Side-chain replacements in a minibinder against a Rhizobium ABM domain-containing protein

The surface covered by the binder consisted mainly of β-strands and neighbouring loops of an ABM domain-containing protein from Rhizobium, with a little helix alongside. It mixed small polar residues, hydrophobic side chains and charged groups. All structures and effects on binding described here were computed predictions, and none was measured.

The target sequence, possibly one domain of a larger protein, was: MSQSLVKITASLTAHPGKAEELRGLLLDMAPHCRAEPGNLRWDVWRDTEMPECYVLDELYRDAEATEAHRRTPHYQAYLAKVPALADRSALILEPVALEE

The starting binder, of 93 residues, was: SEYLEKRYYEILGKVRDKIKETASLPFEERYKTVEDFIEEEFERLVKDVKEGGEIPFNEESREEIEKLKRRARKYLFLMLDMGRNNGNDDYYN

Predicted complex (target, then binder):
């Protein structure tokens, strides 16, 4: 019955010469992701040692919200572009202990 | 240096290929295999710098090479350890 929050931590490591284009794609996508009803956070970070590596910090109200995210036009457009720009990996996470 | 940055990306391409080639191995064996491959590729880079004359072989270039090896090892962690049990590629393809 109770819905659990879903956190996604994704890494995107830009291909040679693609870091600025990748940055632009992520920055353009962010407001659309943040506007999704089930999205609670969609932030872009960069690794301090590996400047070609961006990290996404995403939070959704439940698993259904993550499925809705994957169906959005902005996600589909992103998915079409990313393979040319970066290698990606992600963790899909559930709460263990969160501050009340 | 521009030379070492170019060589780093060449090595990273080979690491990416090695990750794909070892997809059928158990996780621990796969990780170790790619980790050893990274070590071998950077040993080859050191040899090439010593012999090639493209850049000076000195303390500065040795330190830069070590930093690049650390970046490649982080790439390995990101690609194999981060998300290894989540099926993430399936959800984002």
């Amino acid at each position: 019955m109770s819905q659990s929050l879903v956190k996604i931590t994704a890494s995107l490591t830009a291909h040679p010469g693609k870091a600025e284009e990748l940055r632009g794609l992520l920055l353009d996508m962010a407001p659309h992701c943040r506007a999704e009803p089930g999205n609670l956070r969609w932030d872009v970070w960069r690794d301090t040692e590996m400047p070609e590596c961006y990290v996404l910090d995403e939070l959704y109200r439940d698993a259904e919200a993550t499925e809705a995210h994957r169906r959005t036009p902005h996600y589909q457009a992103y998915l079409a572009k990313v393979p040319a720009l970066a290698d990606r990996s992600a963790l899909i996470l559930e709460p263990v202990a969160l501050e009340e | 240096s521009e030379y070492l940055e170019k060589r780093y990306y060449e090595i990273l391409g080979k690491v990416r290929d090695k990750i794909k080639e070892t997809a059928s191995l158990p996780f621990e064996e796969r990780y170790k295999t790619v980790e050893d491959f990274i070590e071998e590729e950077f040993e080859r880079l050191v040899k090439d710098v010593k012999e090639g004359g493209e850049i000076p072989f000195n303390e500065e270039s040795r330190e830069e090479i070590e930093k690049l090896k650390r970046r490649a090892r982080k790439y390995l962690f990101l690609m194999l350890d981060m998300g290894r049990n989540n099926g993430n590629d399936d959800y984002y393809n």

Each candidate was made from, and compared with, the best design so far, termed the reference. The starting binder served first, although it could not be placed on the target with confidence.

Glutamate in place of Tyr75, in the binder's third helix, together with histidine in place of the terminal Asn93, was predicted to be unfavorable for binding. Neither design had a dependable pose, so no contacts could account for the difference, and the reference stood.

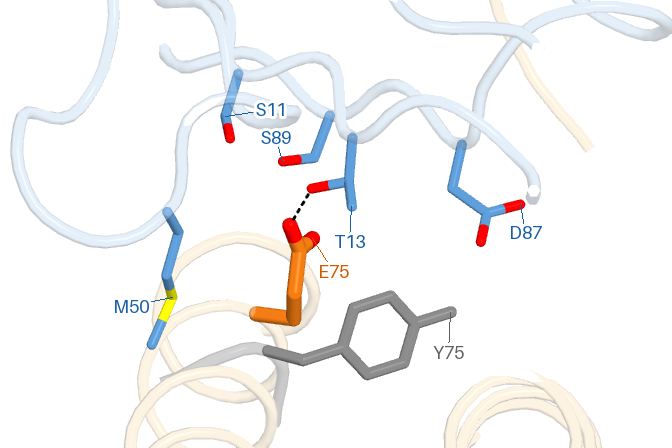
Glutamate in place of Tyr75 near target Thr13, Met50 and Asp87, with the old side chain gray, the new one orange and target residues blue. Dashes in these pictures mark polar contacts in a single prediction; a bond that most other predictions lack is treated as absent in the text.

Introducing tyrosine in place of Leu78, also in the third helix, raised the predicted affinity. The binder now had a defined pose, in which Tyr78 lay against target Ser11, Asp47, Met50, Cys53 and Val55, hydrogen-bonded to Asp47 and made a backbone hydrogen bond with Ser89. A broad ring with a polar tip probably suited this partly hydrophobic, partly polar patch better than leucine. This candidate became the reference.

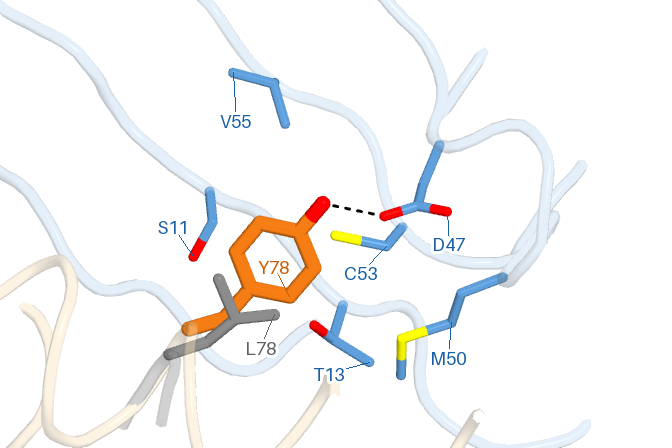
Tyrosine in place of Leu78, with target Ser11, Asp47, Met50, Cys53 and Val55.

With serine in place of Tyr78, the modelled hold on the target loosened greatly. No reliable pose remained. Serine kept a hydroxyl group, but was presumably too short to reach target Asp47 or cover Met50, Cys53 and Val55.

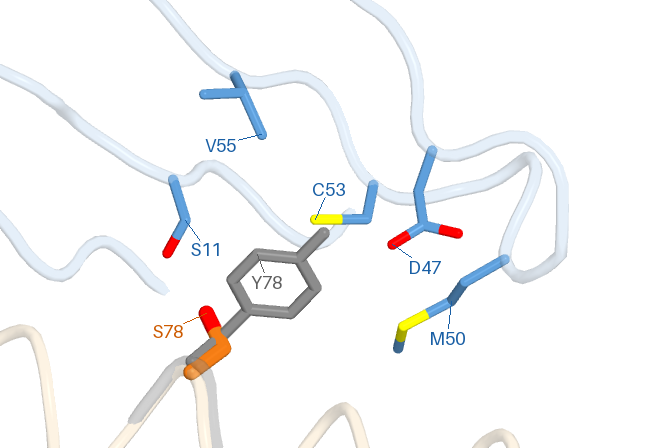
Serine in place of Tyr78, overlaid on the earlier pose, with target Asp47, Met50 and Val55.

Following the introduction of aspartate in place of Tyr91, in the binder's tail, predicted binding was reduced. The pose became uncertain. Tyr91 had only grazed target Arg88, so its contacts did not explain the loss.

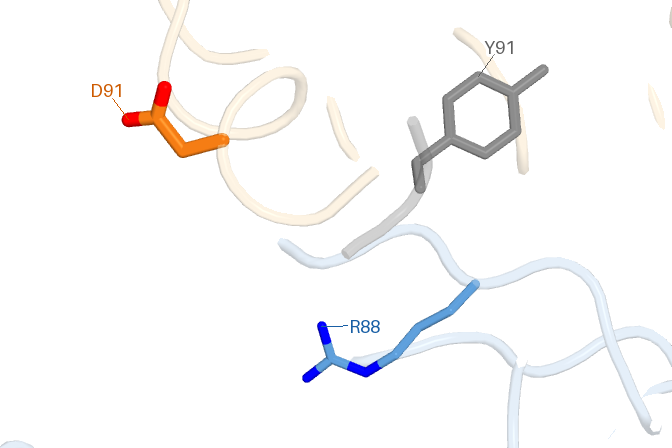
Aspartate in place of Tyr91, overlaid on the earlier pose, with target Arg88.

Lysine in place of Tyr78 was computed to be highly unfavorable for binding. Although lysine could in principle have paired with target Asp47, the binder lost its defined placement. A flexible, charged chain was apparently a poor substitute for a flat ring over the hydrophobic part of the patch.

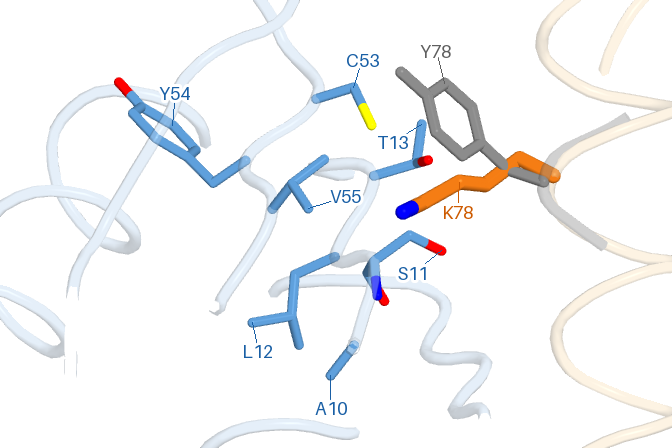
Lysine in place of Tyr78, overlaid on the earlier pose, with target Ser11, Cys53 and Val55.

Introducing leucine in place of Arg71, in the third helix, and aspartate in place of Asn86, in the tail, lowered the expected affinity. Arg71 had rested on target Met50 and formed a salt bridge with Glu52, while Asn86 had hydrogen-bonded to the backbone of target Ala90 and touched Leu91. The candidate had no dependable pose. Removing a positive charge and adding a negative one may have suited the acidic target loop poorly, but the two effects were not separated.

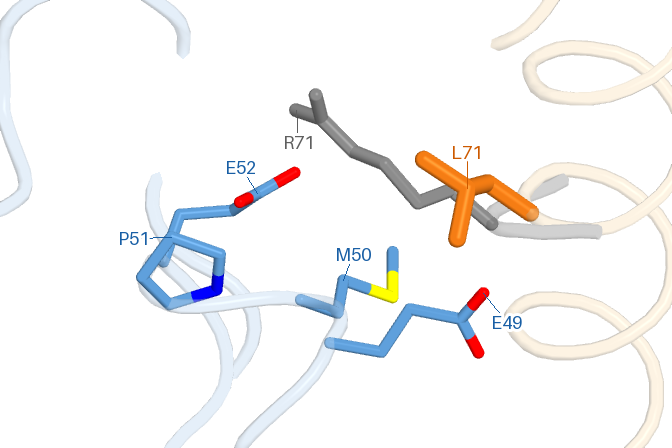
Leucine in place of Arg71, with target Met50, Pro51 and Glu52.

With glutamine in place of Tyr78, the predicted hold slackened markedly. The pose was again unresolved. Glutamine could donate a hydrogen bond, as tyrosine had to target Asp47, so its result, like those of serine and lysine, suggested that polarity without the ring was insufficient.

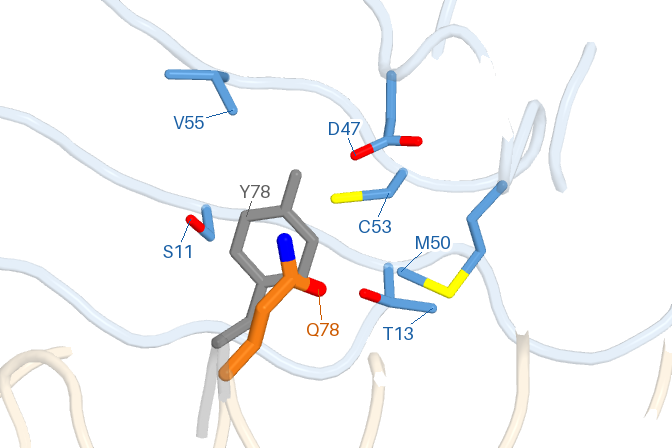
Glutamine in place of Tyr78, with target Ser11, Asp47, Met50 and Cys53.

Following the introduction of leucine in place of Lys74 and arginine in place of Met79, both in the third helix, computed binding was sharply reduced. Lys74 had lain against target Asp47 and Glu49, forming a salt bridge with the former, and Met79 had contacted target Asp87. No trustworthy pose survived. Loss of the salt bridge was a plausible cause, although the arginine could also have contributed.

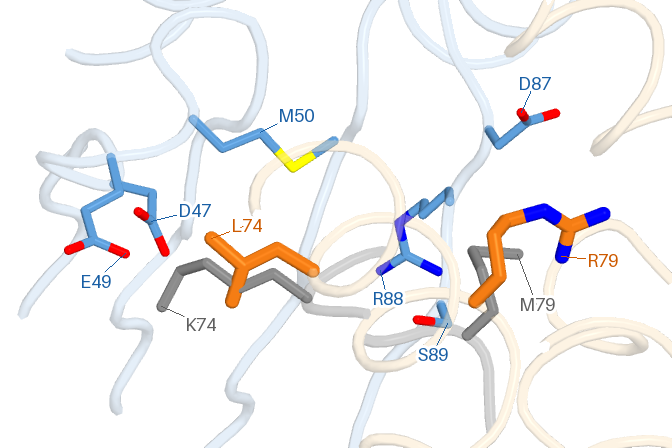
Leucine and arginine in place of Lys74 and Met79, with target Asp47, Glu49 and Asp87.

Histidine in place of both Tyr75 and Tyr78 was predicted to be strongly unfavorable. Binder Tyr75 had covered target Thr13, Met50 and Asp87, hydrogen-bonding to the last, and with both tyrosines gone the binder could not be placed reliably. The smaller, more polar rings probably covered the surface less well, though the share of each replacement was unknown.

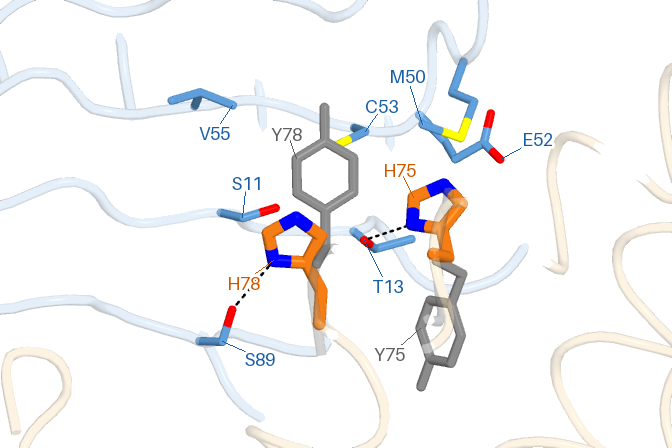
Histidines in place of Tyr75 and Tyr78, with target Thr13, Met50 and Cys53.

Introducing tryptophan in place of Tyr9, in the first helix, and asparagine in place of Gly83, in the loop after the third, left the predicted affinity about the same. Tryptophan extended the contact with target Pro16 to His15 and Glu52, and asparagine settled against target Ser89, which glycine had only brushed. Binder Arg70 gained a salt bridge with target Glu49, while binder Arg16 and Tyr75 lost their packing against Asp87. Gains and losses may have cancelled, and the reference was retained.

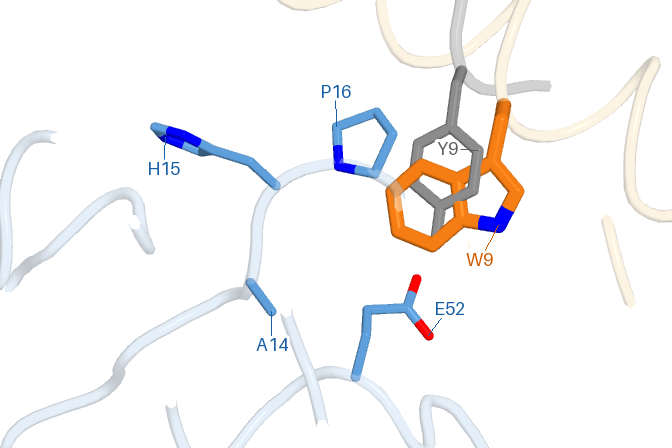
Tryptophan in place of Tyr9, with target His15, Pro16 and Glu52.

With serine in place of Asn86, the modelled hold was essentially unchanged. The hydrogen bond to the backbone of target Ala90 and the packing against Leu91 dwindled to light contact, which implied that they had contributed little. The replacement was not kept.

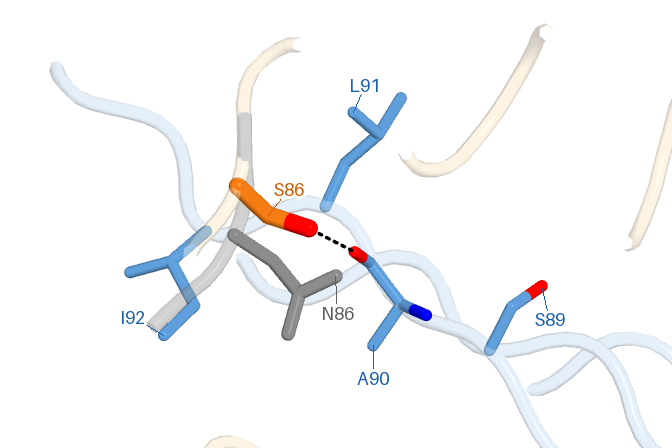
Serine in place of Asn86, with target Ala90 and Leu91.

Following the introduction of arginine in place of Leu12, in the first helix, and lysine in place of Asn86, predicted binding was greatly enhanced. Leu12 had made no consistent contact, whereas Arg12 formed a salt bridge with target Glu52 and a hydrogen bond to the backbone of Ala14. Lys86 merely skimmed target Ser89 and Ala90. Elsewhere, binder Tyr8, Arg70 and Arg71 gained contacts with target Glu52, Glu49 and Pro51, respectively, while binder Arg16 and Tyr75 drew away from Asp87. The contacts pointed to Arg12, whose long cationic side chain could serve two acceptors at once, but it was not tested alone. Both replacements entered the new reference.

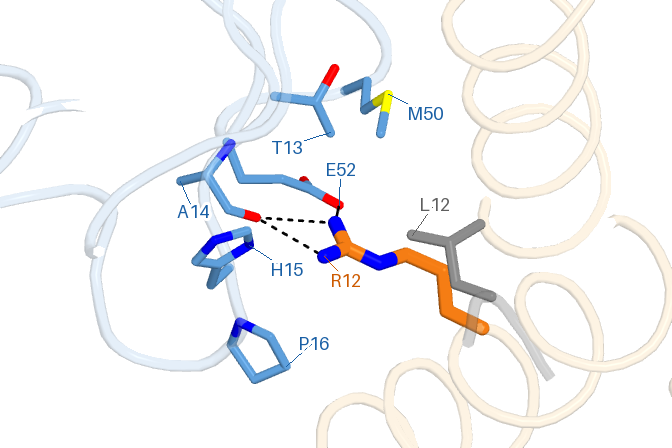
Arginine in place of Leu12, with target Ala14 and Glu52.

Phenylalanine in place of Tyr75 was approximately neutral for computed binding. The ring still covered target Thr13 and Met50, although binder Lys74 lost contact with Met50. The hydroxyl appeared dispensable, its bond to target Asp87 being already absent from the reference, which kept its tyrosine.

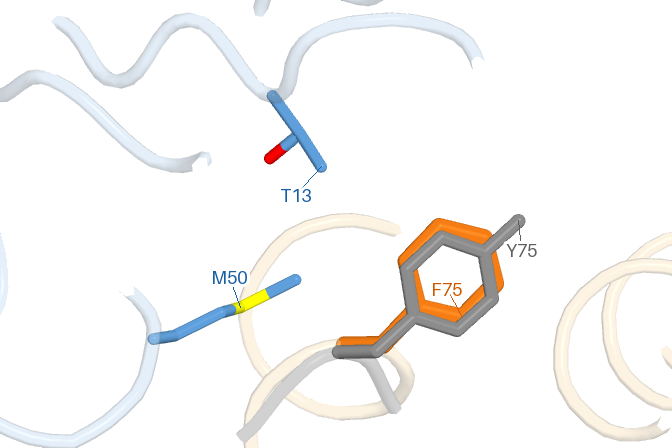
Phenylalanine in place of Tyr75, with target Thr13 and Met50.

Introducing serine in place of Arg16, in the first helix, and glutamine in place of Asp89, in the tail, roughly preserved the expected affinity. Position 16 gave up a faint contact with target Asp87, Gln89 gained faint ones with target Arg88, Ser89 and Ala90, and binder Met82 lost a backbone hydrogen bond with Ser89. Both positions seemed peripheral, and neither replacement was carried forward.

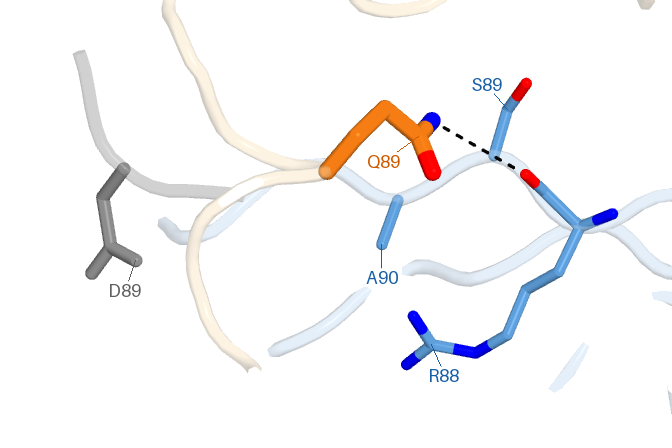
Glutamine in place of Asp89, the old binder overlaid on the new pose, with target Arg88, Ser89 and Ala90.

With histidine in place of Tyr8, in the first helix, the predicted hold weakened substantially. Tyrosine had both packed against and hydrogen-bonded to target Glu52, which the shorter histidine scarcely reached. Binder Arg70, Arg71 and Lys74 lost contacts with target Glu49, Pro51 and Met50, respectively. New interactions, including a salt bridge from Lys74 to Glu49 and a hydrogen bond from binder Tyr75 to Asp87, evidently did not compensate.

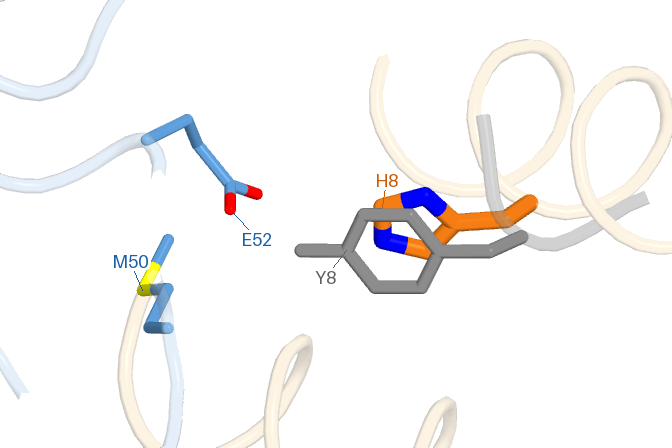
Histidine in place of Tyr8, with target Met50 and Glu52.

Following the introduction of glutamine in place of both Arg12 and Asn93, modelled binding was much reduced. Gln12 hydrogen-bonded to target Glu52 but lacked the salt bridge and the bond to Ala14, and binder Tyr8 no longer packed against Glu52. At the terminus, scattered light contacts shrank to a touch on target Arg88. The result was consistent with a need for arginine's charge and reach at position 12, although the paired replacement left this unproven.

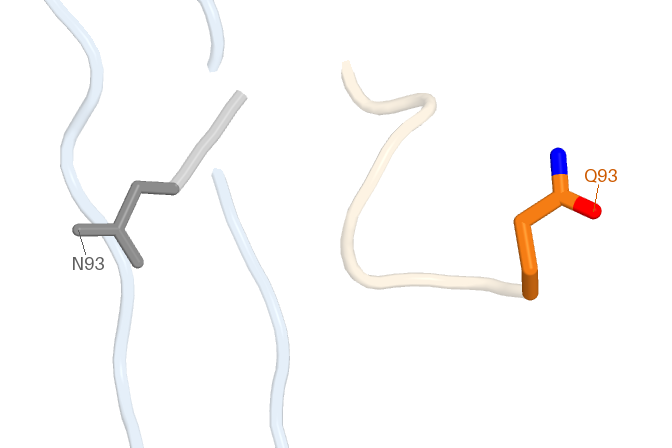
Glutamine in place of Asn93, the old binder overlaid on the new pose, with no target residue close enough to be drawn.

Phenylalanine in place of Met82, in the loop after the third helix, was predicted to be favorable for binding. It retained methionine's contacts with target Thr9, Ala10, Ser11 and Leu91 and the backbone hydrogen bond with Ser89, and added packing against Ser89. A rigid, flat ring probably covered these strand residues more fully. This candidate became the reference.

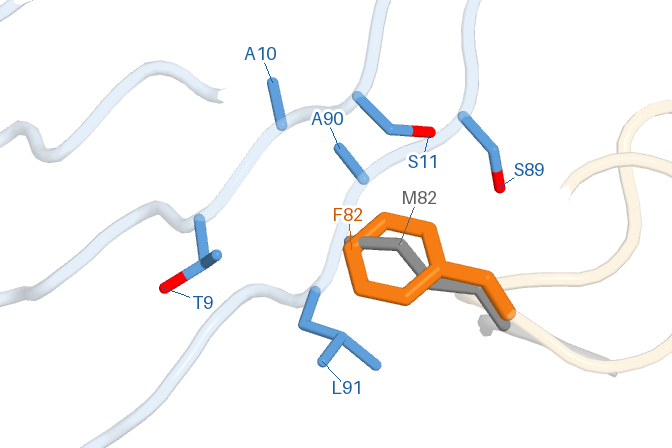
Phenylalanine in place of Met82, with target Thr9, Ala10, Ser11, Ser89 and Leu91.

That design, carrying Arg12, Tyr78, Phe82 and Lys86, was the best overall, with a confidently modelled interface and far better predicted binding than the start.

Its sequence was: SEYLEKRYYEIRGKVRDKIKETASLPFEERYKTVEDFIEEEFERLVKDVKEGGEIPFNEESREEIEKLKRRARKYLFYMLDFGRNKGNDDYYN

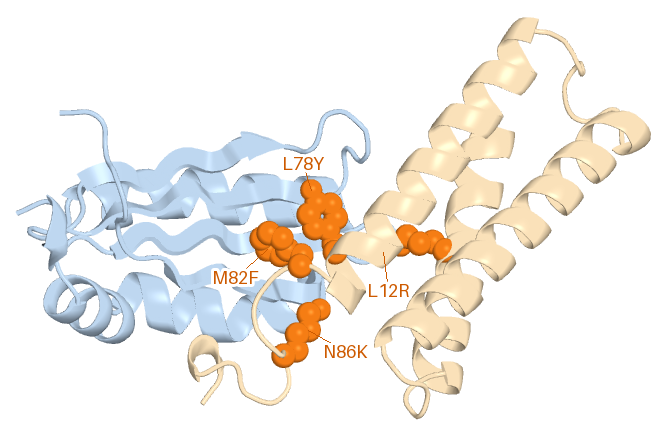
The final complex, with the target pale blue, the binder pale orange and side chains differing from the start as orange spheres.

Taken together, the predictions favored aromatic rings over the target's strands and positive charge around its acidic loop. Binder position 78 called for tyrosine, lying on target Ser11, Met50 and Cys53 and bonding to Asp47. Position 82 preferred phenylalanine, and position 75 accepted either of these rings. Target Glu52 was best met by binder Tyr8, Arg12 and Arg71, while binder Arg70 and Lys74 paired with Glu49 and Asp47, although none of these basic residues was tested singly. In the final model, binder Tyr91 and Tyr92 extended the interface around target Arg88, whereas positions 16, 83, 86 and 89 appeared more tolerant. The predictions argued against leucine, serine, lysine or glutamine at position 78, histidine at 8 and aspartate at 91, and, less directly, against removing the positive charges facing the acidic loop.